Side-chain recognition between a minibinder and a fungal cofilin

The target was cofilin, an actin-binding protein, from a fungus of the family Filobasidiaceae. Its site centred on a helix bearing both nonpolar and basic side chains, beside a strand and a flexible chain terminus. The binder was a helical protein of 81 residues.

Target sequence: MSSGVKPDETCLKAYDELKLGKKHKFVVYGMGEGMKTITTLKQVKLDEAGATDFETFVAELPEKECRWGVYDMEFDQGEGKRNKLVFVMWTPDDAPIRQKMVYASSKDALRKQLVGIAAEIQATSYDEITHQAVLEKCTRR

Starting binder sequence: EFSESFRRFLNDFYDDFKEYMEENGISEEELRSMDDEEELIRYVKEYLRELFEEDGEEDDEEFKEDFARQFVEFFFRYLRQ

Here is the predicted structure of the unmutated complex.
């Protein structure tokens, strides 16, 4: 299914600011009005304490609506601290079926613009988007 | 064709569709034996109609047709082996 849905100009800009600017911890994307474009819904900056915990990212994933997101996952893998950009497609069971279909079919249009993603997660419940679940994706391909 | 992520969505959709078909008297064995593409498309579209109704969404015939044809292509290529 080619939905014809395309990311607007804010999507790559937000991603570049996350990846290259290192001023943000995560970005959330979603559909614009009428599900005709993909747009940036939120960019969350590192605060003055330098911490935005993973639960803040999960809070942006509603129980009844789909989202995409990119989270800058920091973890320790025996060689010191590592960072990997994780792409998340959130299609919760309770979201409308048409929304889920459109998000799944439109993912590649967004994903192809986001060079440097190290891990991808497709989650339908909060059990699949825990800190541990994301960590496992970052250490397995 | 089908990205890995879209294939996962379609597999999950198949699991639900299979249960719908069983509730309507068509076993998974019978479903996997179907070789009439247009007949399967009609079953998928009927299932989608019920899902849209449950969600309170407008019935979008063009969207249903497009998705149903993609799912049926996936079904013949990957699920029937």
């Amino acid at each position: 299914m080619s939905s014809g849905v395309k990311p607007d100009e804010t999507c790559l800009k937000a991603y570049d600011e996350l990846k290259l600017g290192k001023k943000h911890k995560f970005v959330v994307y979603g559909m614009g009005e009428g599900m005709k474009t993909i747009t940036t819904l939120k960019q969350v900056k590192l605060d003055e304490a330098g911490a935005t915990d993973f639960e803040t990212f999960v809070a942006e994933l509603p129980e009844k609506e789909c989202r995409w997101g990119v989270y800058d996952m920091e973890f320790d893998q025996g060689e010191g601290k590592r960072n990997k950009l994780v792409f998340v497609m959130w299609t919760p069971d309770d979201a409308p079926i048409r929304q889920k279909m459109v998000y799944a079919s439109s993912k590649d249009a967004l994903r192809k613009q986001l060079v440097g993603i190290a891990a991808e997660i497709q989650a339908t419940s909060y059990d699949e988007i825990t800190h541990q679940a994301v960590l496992e994706k970052c250490t397995r391909r | 064709e089908f990205s890995e992520s879209f294939r996962r969505f379609l597999n999950d959709f198949y699991d639900d569709f299979k249960e719908y078909m069983e509730e309507n008297g068509i076993s998974e064995e019978e479903l996997r034996s179907m070789d009439d593409e247009e007949e399967l498309i009609r079953y998928v579209k009927e299932y989608l109609r019920e899902l849209f109704e449950e969600d309170g969404e407008e019935d979008d015939e063009e969207f249903k047709e497009d998705f149903a044809r993609q799912f049926v292509e996936f079904f013949f290529r990957y699920l029937r082996q």

All structures and outcomes described here were model predictions, untested by experiment.

At the start, the binder's Phe6, Phe9, Phe13, Leu51, Phe52, Phe63 and Phe67 covered a patch around cofilin's Ile97, Met101 and Ala104. Its Ser5, Arg8, Asp55 and Gln70 made hydrogen bonds around the edge. Each design introduced replacements into the incumbent, the best binder so far, and was compared with it.

The first design, carrying Leu51 to Met and Phe52 to Asp, roughly matched the incumbent in predicted binding. Both original residues had rested on cofilin's Ile97, and Phe52 also on its Arg98. Met51 only grazed Ile97 and Asp52 found no lasting partner, but the binder's Phe13 and Leu48 now met Ile97, perhaps compensating. The starting binder remained the incumbent.

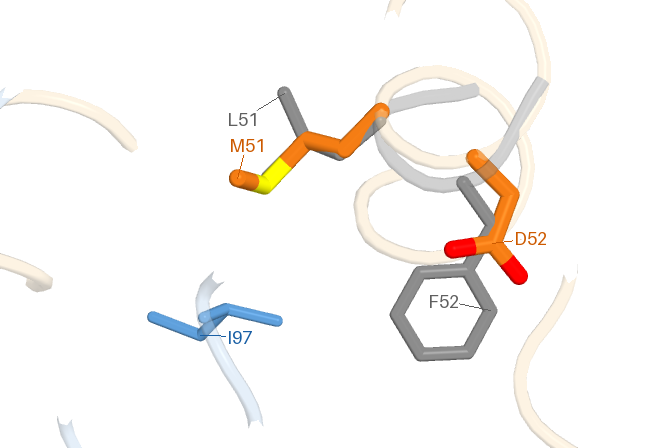
Phe52 to Asp and Leu51 to Met near cofilin's Ile97, the old binder laid onto the new pose, with old side chains gray, new ones orange and target residues blue. Throughout, dashed lines are the polar contacts of just the one model drawn; only those that persist from model to model count as bonds in the text.

The predicted effect of Ser5 to Gln, Phe9 to Gln, Glu57 to Tyr and Phe67 to Trp was weaker binding. The complex could not be modelled reliably. Phe9 had lain against the target's Lys100, Met101 and Ala104, a surface probably ill suited to a polar amide, although any of the replacements could have contributed.

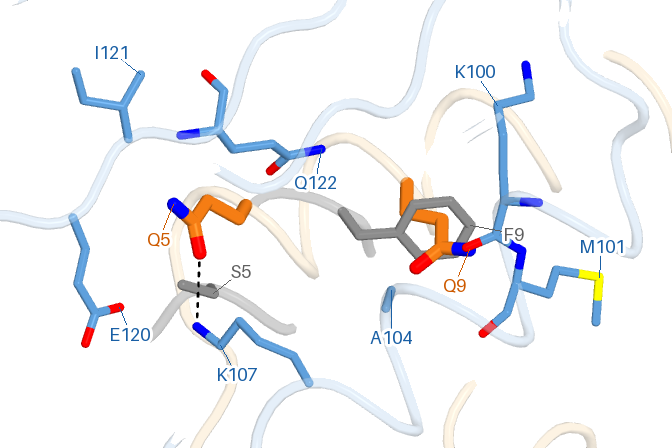
Phe9 to Gln and Ser5 to Gln, with cofilin's Lys100, Met101, Ala104, Lys107 and Gln122.

With Ser3 to Leu, Phe6 to Tyr, Leu51 to Phe and Glu57 to Phe, predicted binding was impaired. No dependable pose emerged. Every replacement added bulk, and a tyrosine hydroxyl may have fitted poorly where Phe6 had met cofilin's small Ala104 and Ser105.

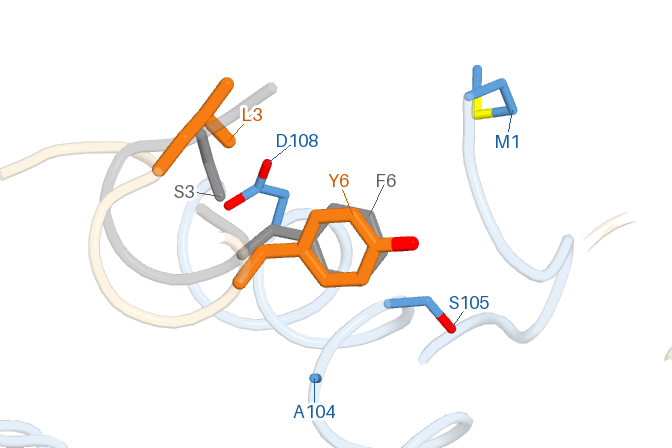
Phe6 to Tyr and Ser3 to Leu, with cofilin's Met1, Ala104, Ser105 and Asp108.

A binder carrying Arg8 to Lys, Asp60 to Ser, Phe63 to Val and Gln70 to Lys underperformed the incumbent in modelled binding. Its placement was uncertain. Phe63 had spanned the target's Met1, Arg98 and Met101, which a short valine could hardly do, while Arg8 and Gln70 had both made hydrogen bonds to the target's backbone.

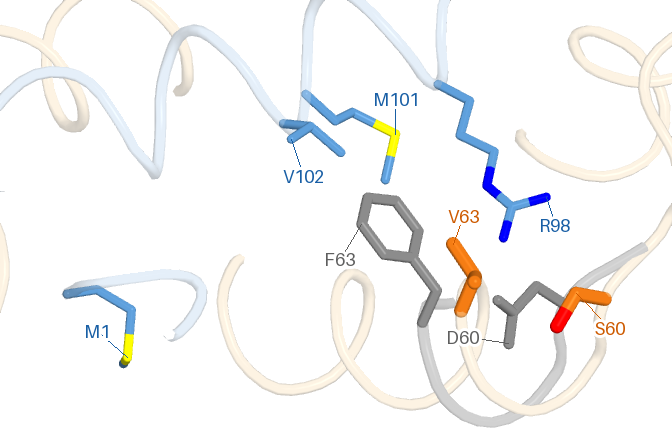
Phe63 to Val and Asp60 to Ser, with cofilin's Met1, Arg98, Met101 and Val102.

Ser5 to His, Glu57 to Gln, Phe63 to Trp and Gln70 to Met were together expected to weaken binding. Ser5 had hydrogen-bonded to cofilin's Lys107 and Gln70 to the backbone of its Met1, a bond that a methionine side chain could not donate. Without a reliable pose, no single replacement could be blamed.

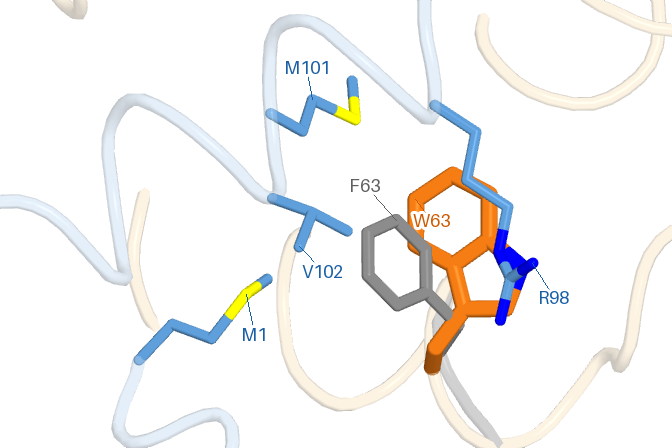
Phe63 to Trp, the variant laid onto the earlier design's pose, with cofilin's Met1, Arg98, Met101 and Val102.

The variant with Leu51 to Tyr, Phe63 to Tyr, Asp66 to Ser and Phe67 to Tyr was severely impaired in predicted binding. Its pose was unresolved. The tyrosines took over from nonpolar residues that had covered the target's Ile97 and Met101, and burying hydroxyls without partners may have been costly.

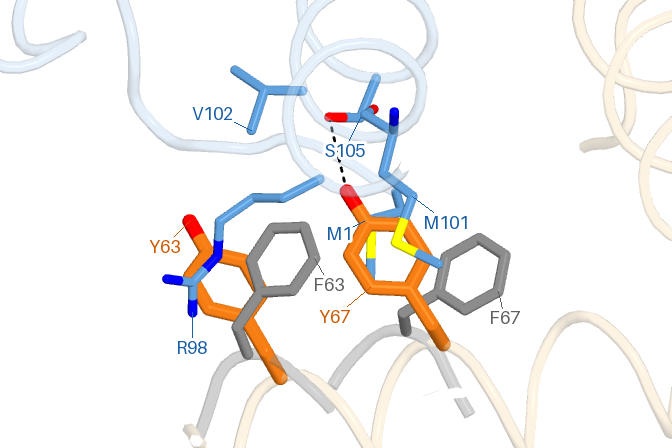
Phe63 to Tyr and Phe67 to Tyr, with cofilin's Met1, Arg98, Met101 and Ser105.

The design with Asp55 to Met and Gln70 to Glu fell short of the incumbent in computed binding. Met55 touched cofilin's Ile97 but gave up the aspartate's hydrogen bond to that residue's backbone and its contact with Pro96. Glu70 lost hold of the target's Met1, as did Phe63 and Phe67. New bonds from the binder's Glu57 to the backbone of cofilin's Ile97 and Arg98 apparently did not make up the difference.

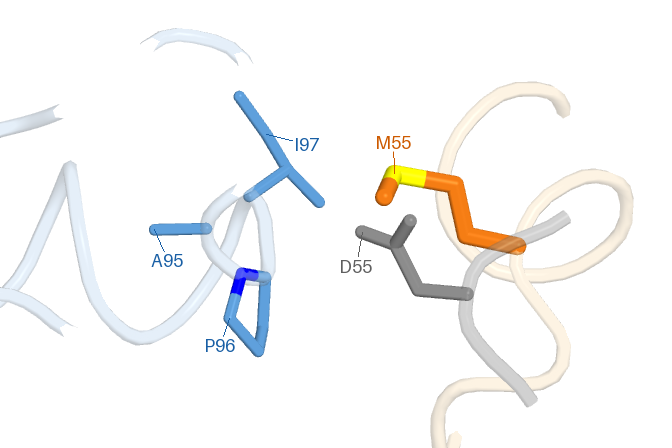
Asp55 to Met, with cofilin's Ala95, Pro96 and Ile97.

The computed result of Phe13 to Gln, Leu48 to Gln, Asp66 to Gln and Phe67 to Met was much weaker binding. No trustworthy complex was obtained. Phe13 and Phe67 had pressed on the target's Met101, with Leu48 close by. Glutamines at 13 and 48 may have disturbed both this nonpolar cluster and the binder's own core.

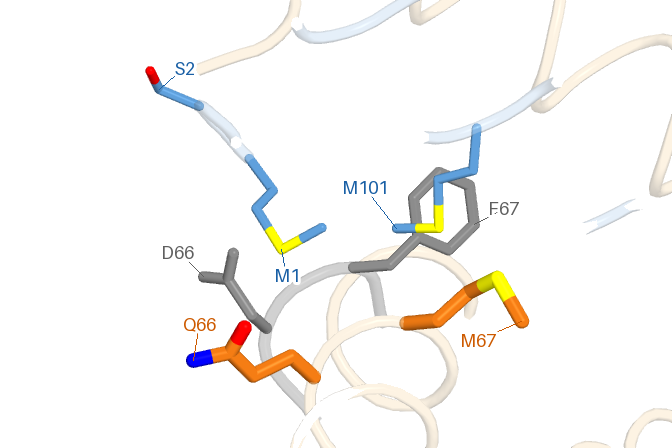
Phe67 to Met and Asp66 to Gln, with cofilin's Met1, Ser2 and Met101.

With Arg8 to Lys and Phe13 to Met, predicted binding was essentially unchanged. Lys8 kept the hydrogen bond to the backbone of cofilin's Gln122 but lost the salt bridge to its Glu128, and Met13 drew away from its Met101. Neither lost contact seemed indispensable. The starting binder still stood.

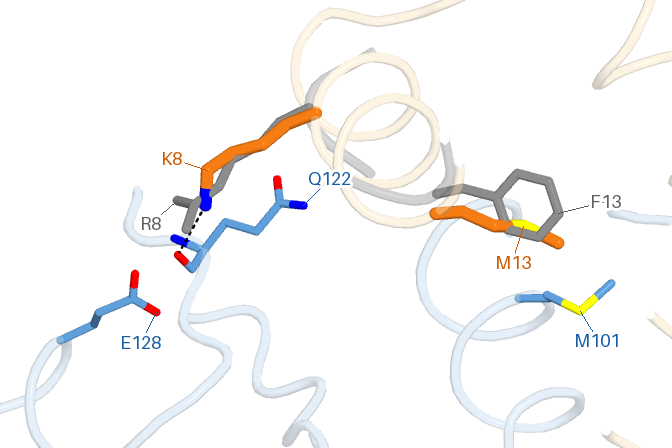
Arg8 to Lys and Phe13 to Met, with cofilin's Met101, Gln122 and Glu128.

A binder carrying Asp15 to Arg and Phe63 to Trp far outperformed the incumbent in predicted binding and took its place. Asp15 had lacked a partner, whereas Arg15 formed a salt bridge with the target's Asp93. Trp63 laid its broader ring against the target's Arg98 and Met101, and Phe6 and Phe13 gained nonpolar contacts, although several contacts with the target's Met1 lapsed. Either replacement might have driven the gain. The same tryptophan had appeared in a design predicted to bind less well, so its companions evidently mattered.

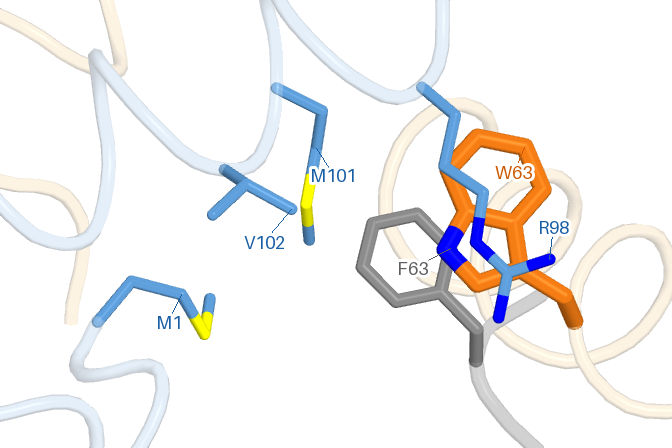
Phe63 to Trp, with cofilin's Met1, Arg98, Met101 and Val102.

Phe6 to Met and Gln70 to Val were expected to leave binding neither stronger nor weaker. Met6 preserved the ring's contacts with cofilin's Met101, Ala104 and Ser105, though not with its Met1, which Val70 touched as the glutamine had. A flexible nonpolar chain thus seemed adequate at position 6. The pair was not adopted.

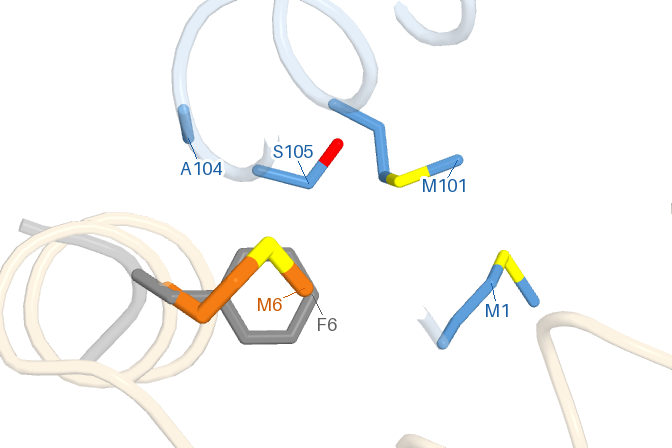
Phe6 to Met, with cofilin's Met1, Met101, Ala104 and Ser105.

The variant with Phe2 to Glu and Arg15 to Gly was impaired in modelled binding. Position 2 only brushed the target's Met1 in either form. Gly15 gave up the salt bridge to the target's Asp93 and may also have loosened the first helix, where Ser5 exchanged its hydrogen-bond partners. This suggested a role for Arg15 without isolating it.

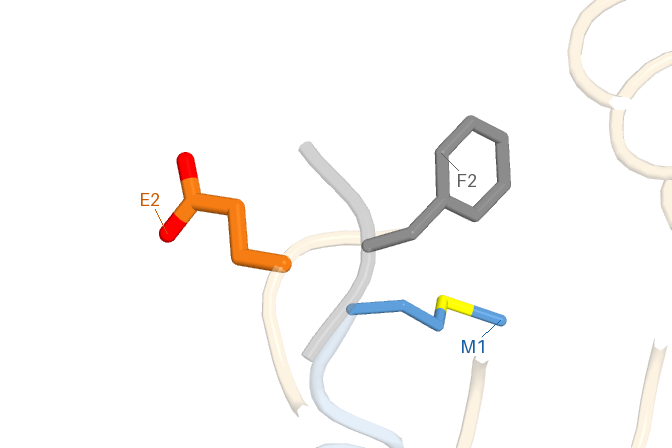
Phe2 to Glu, beside cofilin's Met1.

The design with Ser5 to Ala and Leu79 to Ile surpassed the incumbent in predicted binding and succeeded it. Ala5 shed the serine's side-chain hydrogen bonds to cofilin's Lys107 and Gln122, yet still lay against Lys107 and bonded to Gln122 through its backbone. Position 79 had no lasting target contact before or after. The contacts did not explain the gain, though alanine's preference for helices may have helped.

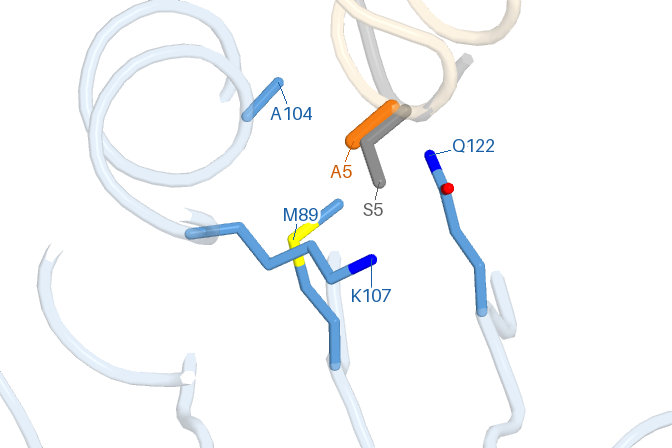
Ser5 to Ala, with cofilin's Met89, Ala104, Lys107 and Gln122.

The expected effect of Leu51 to Ile and Glu57 to Met was weaker binding. Ile51 stayed on the target's Ile97, and Met57 reached its Arg98, which the glutamate had only skimmed. However, Phe52 left Ile97, and Asp55 lost both its contact with the target's Pro96 and its hydrogen bond to the Ile97 backbone. These neighbouring losses plausibly outweighed the new contact.

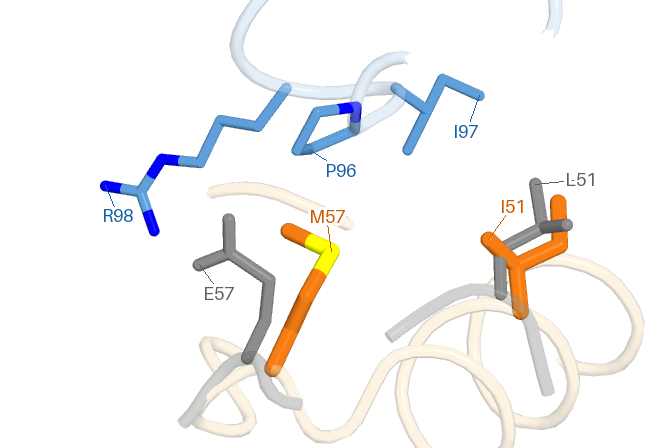
Glu57 to Met and Leu51 to Ile, with cofilin's Pro96, Ile97 and Arg98.

With Phe6 to Leu and Asp60 to Tyr, computed binding was greatly impaired. The binder could not be placed with confidence. Asp60 had by then formed a salt bridge with cofilin's Arg98, which tyrosine could not maintain, and branched leucine may have fitted against its Ala104 and Ser105 less well than phenylalanine or methionine.

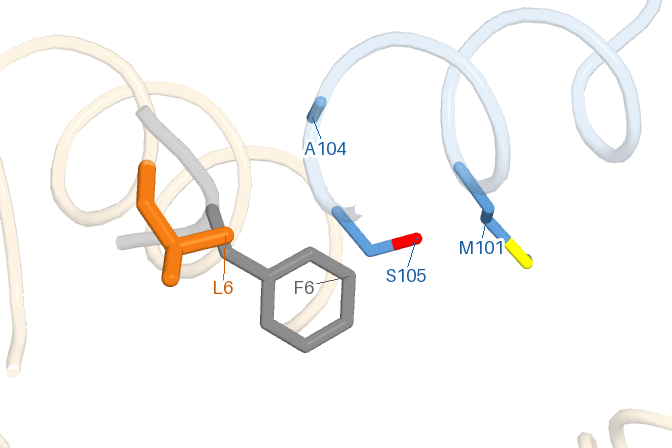
Phe6 to Leu, with cofilin's Met101, Ala104 and Ser105.

A binder carrying Phe6 to Met, Arg32 to Asp, Leu51 to Gln and Phe67 to Ala outperformed the incumbent in predicted binding and displaced it. Met6, Gln51 and Ala67 kept their predecessors' partners on the target helix, while position 32 stayed out of contact. Ala5 now reached cofilin's Met89, Leu48 its Ile97, and Arg8 hydrogen-bonded to its Thr124, although Phe9 left the target's Ala104 and Asp60 packed less closely on its Arg98. Reduced bulk may have let the helices settle differently, but no one replacement could be credited.

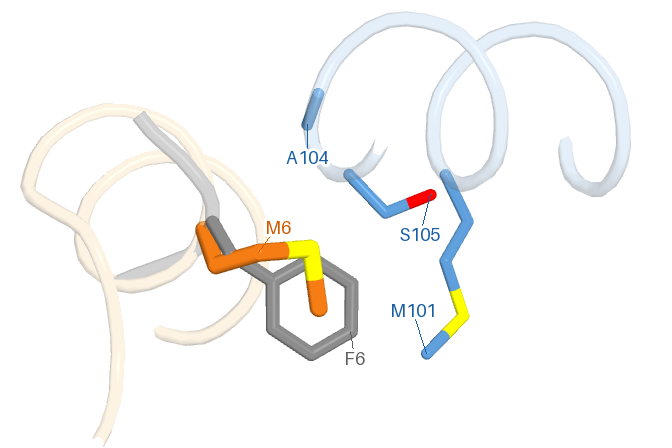
Phe6 to Met, with cofilin's Met101, Ala104 and Ser105.

Phe9 to Met and Trp63 to Tyr were expected to weaken binding sharply. No reliable pose remained. Phe9 had covered the target's Ile97, Lys100 and Met101, and Trp63 its Arg98 and Met101. Smaller side chains at both positions probably left too little surface against the central methionine.

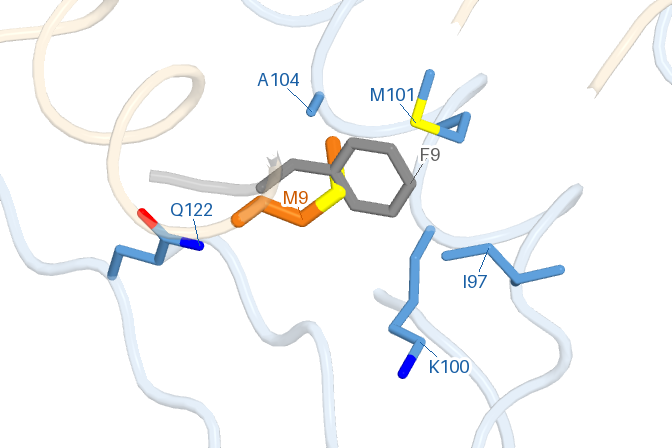
Phe9 to Met, with cofilin's Ile97, Lys100, Met101, Ala104 and Gln122.

The variant with Phe13 to Met and Phe52 to Asn was about unchanged in predicted binding, and was not retained. Met13 stayed on cofilin's Ile97, while Asn52 only grazed Ile97 and Arg98, where the ring had rested. Gln51 also withdrew, but the binder's Tyr47 moved onto Ile97, again suggesting that neighbours could share this task.

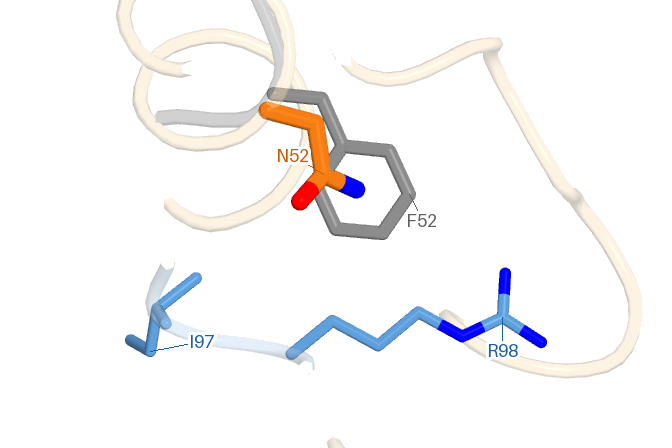
Phe52 to Asn, with cofilin's Ile97 and Arg98.

The design with Met6 to Phe and Phe13 to Pro fell far below the incumbent in modelled binding. Its pose was uncertain. Phenylalanine at position 6 had suited earlier incumbents, so suspicion fell on the proline, which removed a ring from the target's Ile97 and probably distorted the binder's first helix.

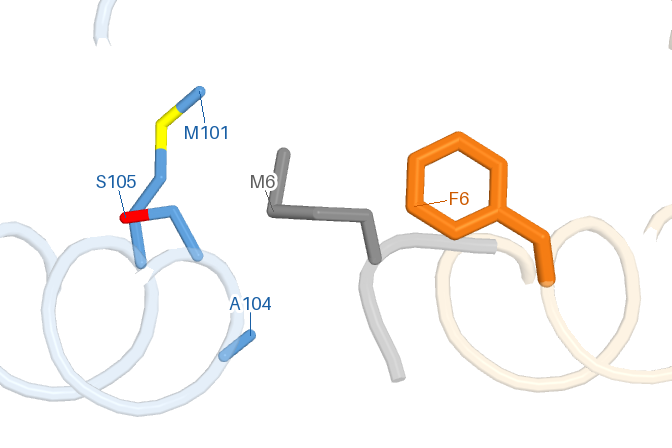
Met6 to Phe, the variant laid onto the earlier design's pose, with cofilin's Met101, Ala104 and Ser105.

The best design overall therefore carried Ser5 to Ala, Phe6 to Met, Asp15 to Arg, Arg32 to Asp, Leu51 to Gln, Phe63 to Trp, Phe67 to Ala and Leu79 to Ile. It was predicted to bind far better than the starting binder, with a confidently modelled interface.

Final binder sequence: EFSEAMRRFLNDFYRDFKEYMEENGISEEELDSMDDEEELIRYVKEYLREQFEEDGEEDDEEWKEDAARQFVEFFFRYIRQ

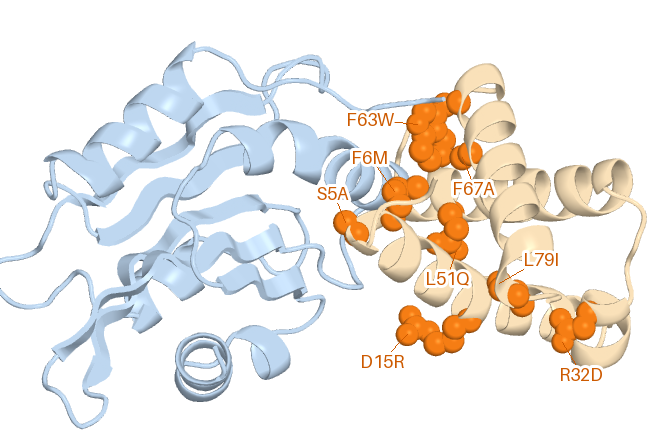
The final complex, with cofilin pale blue, the binder pale orange and side chains that differ from the start as orange spheres.

The predictions favoured nonpolar cover over cofilin's Ile97, Met101 and Ala104, supplied by phenylalanine at binder position 9, tryptophan at 63 and methionine or phenylalanine at 6. Small alanines suited 5 and 67. Position 13 accepted phenylalanine or methionine, while 51 and 52 tolerated certain polar residues when neighbours such as Leu48 or Tyr47 covered the target's Ile97.

Around the rim, they favoured a basic residue at 8 reaching the backbone of cofilin's Gln122, aspartate at 55 for the backbone of its Ile97, and aspartate at 60 for its Arg98. Arginine at 15 accompanied the largest predicted gain, although its salt bridge to the target's Asp93 was not among the final contacts. Contact with the target's Met1 appeared dispensable. The combinations disfavoured were those that removed the ring at 9, put valine or tyrosine at 63, put tyrosine or leucine at 6, made 13 and 48 polar together, or brought proline or glycine into the first helix. Because replacements always came in groups, each of these preferences remained an inference.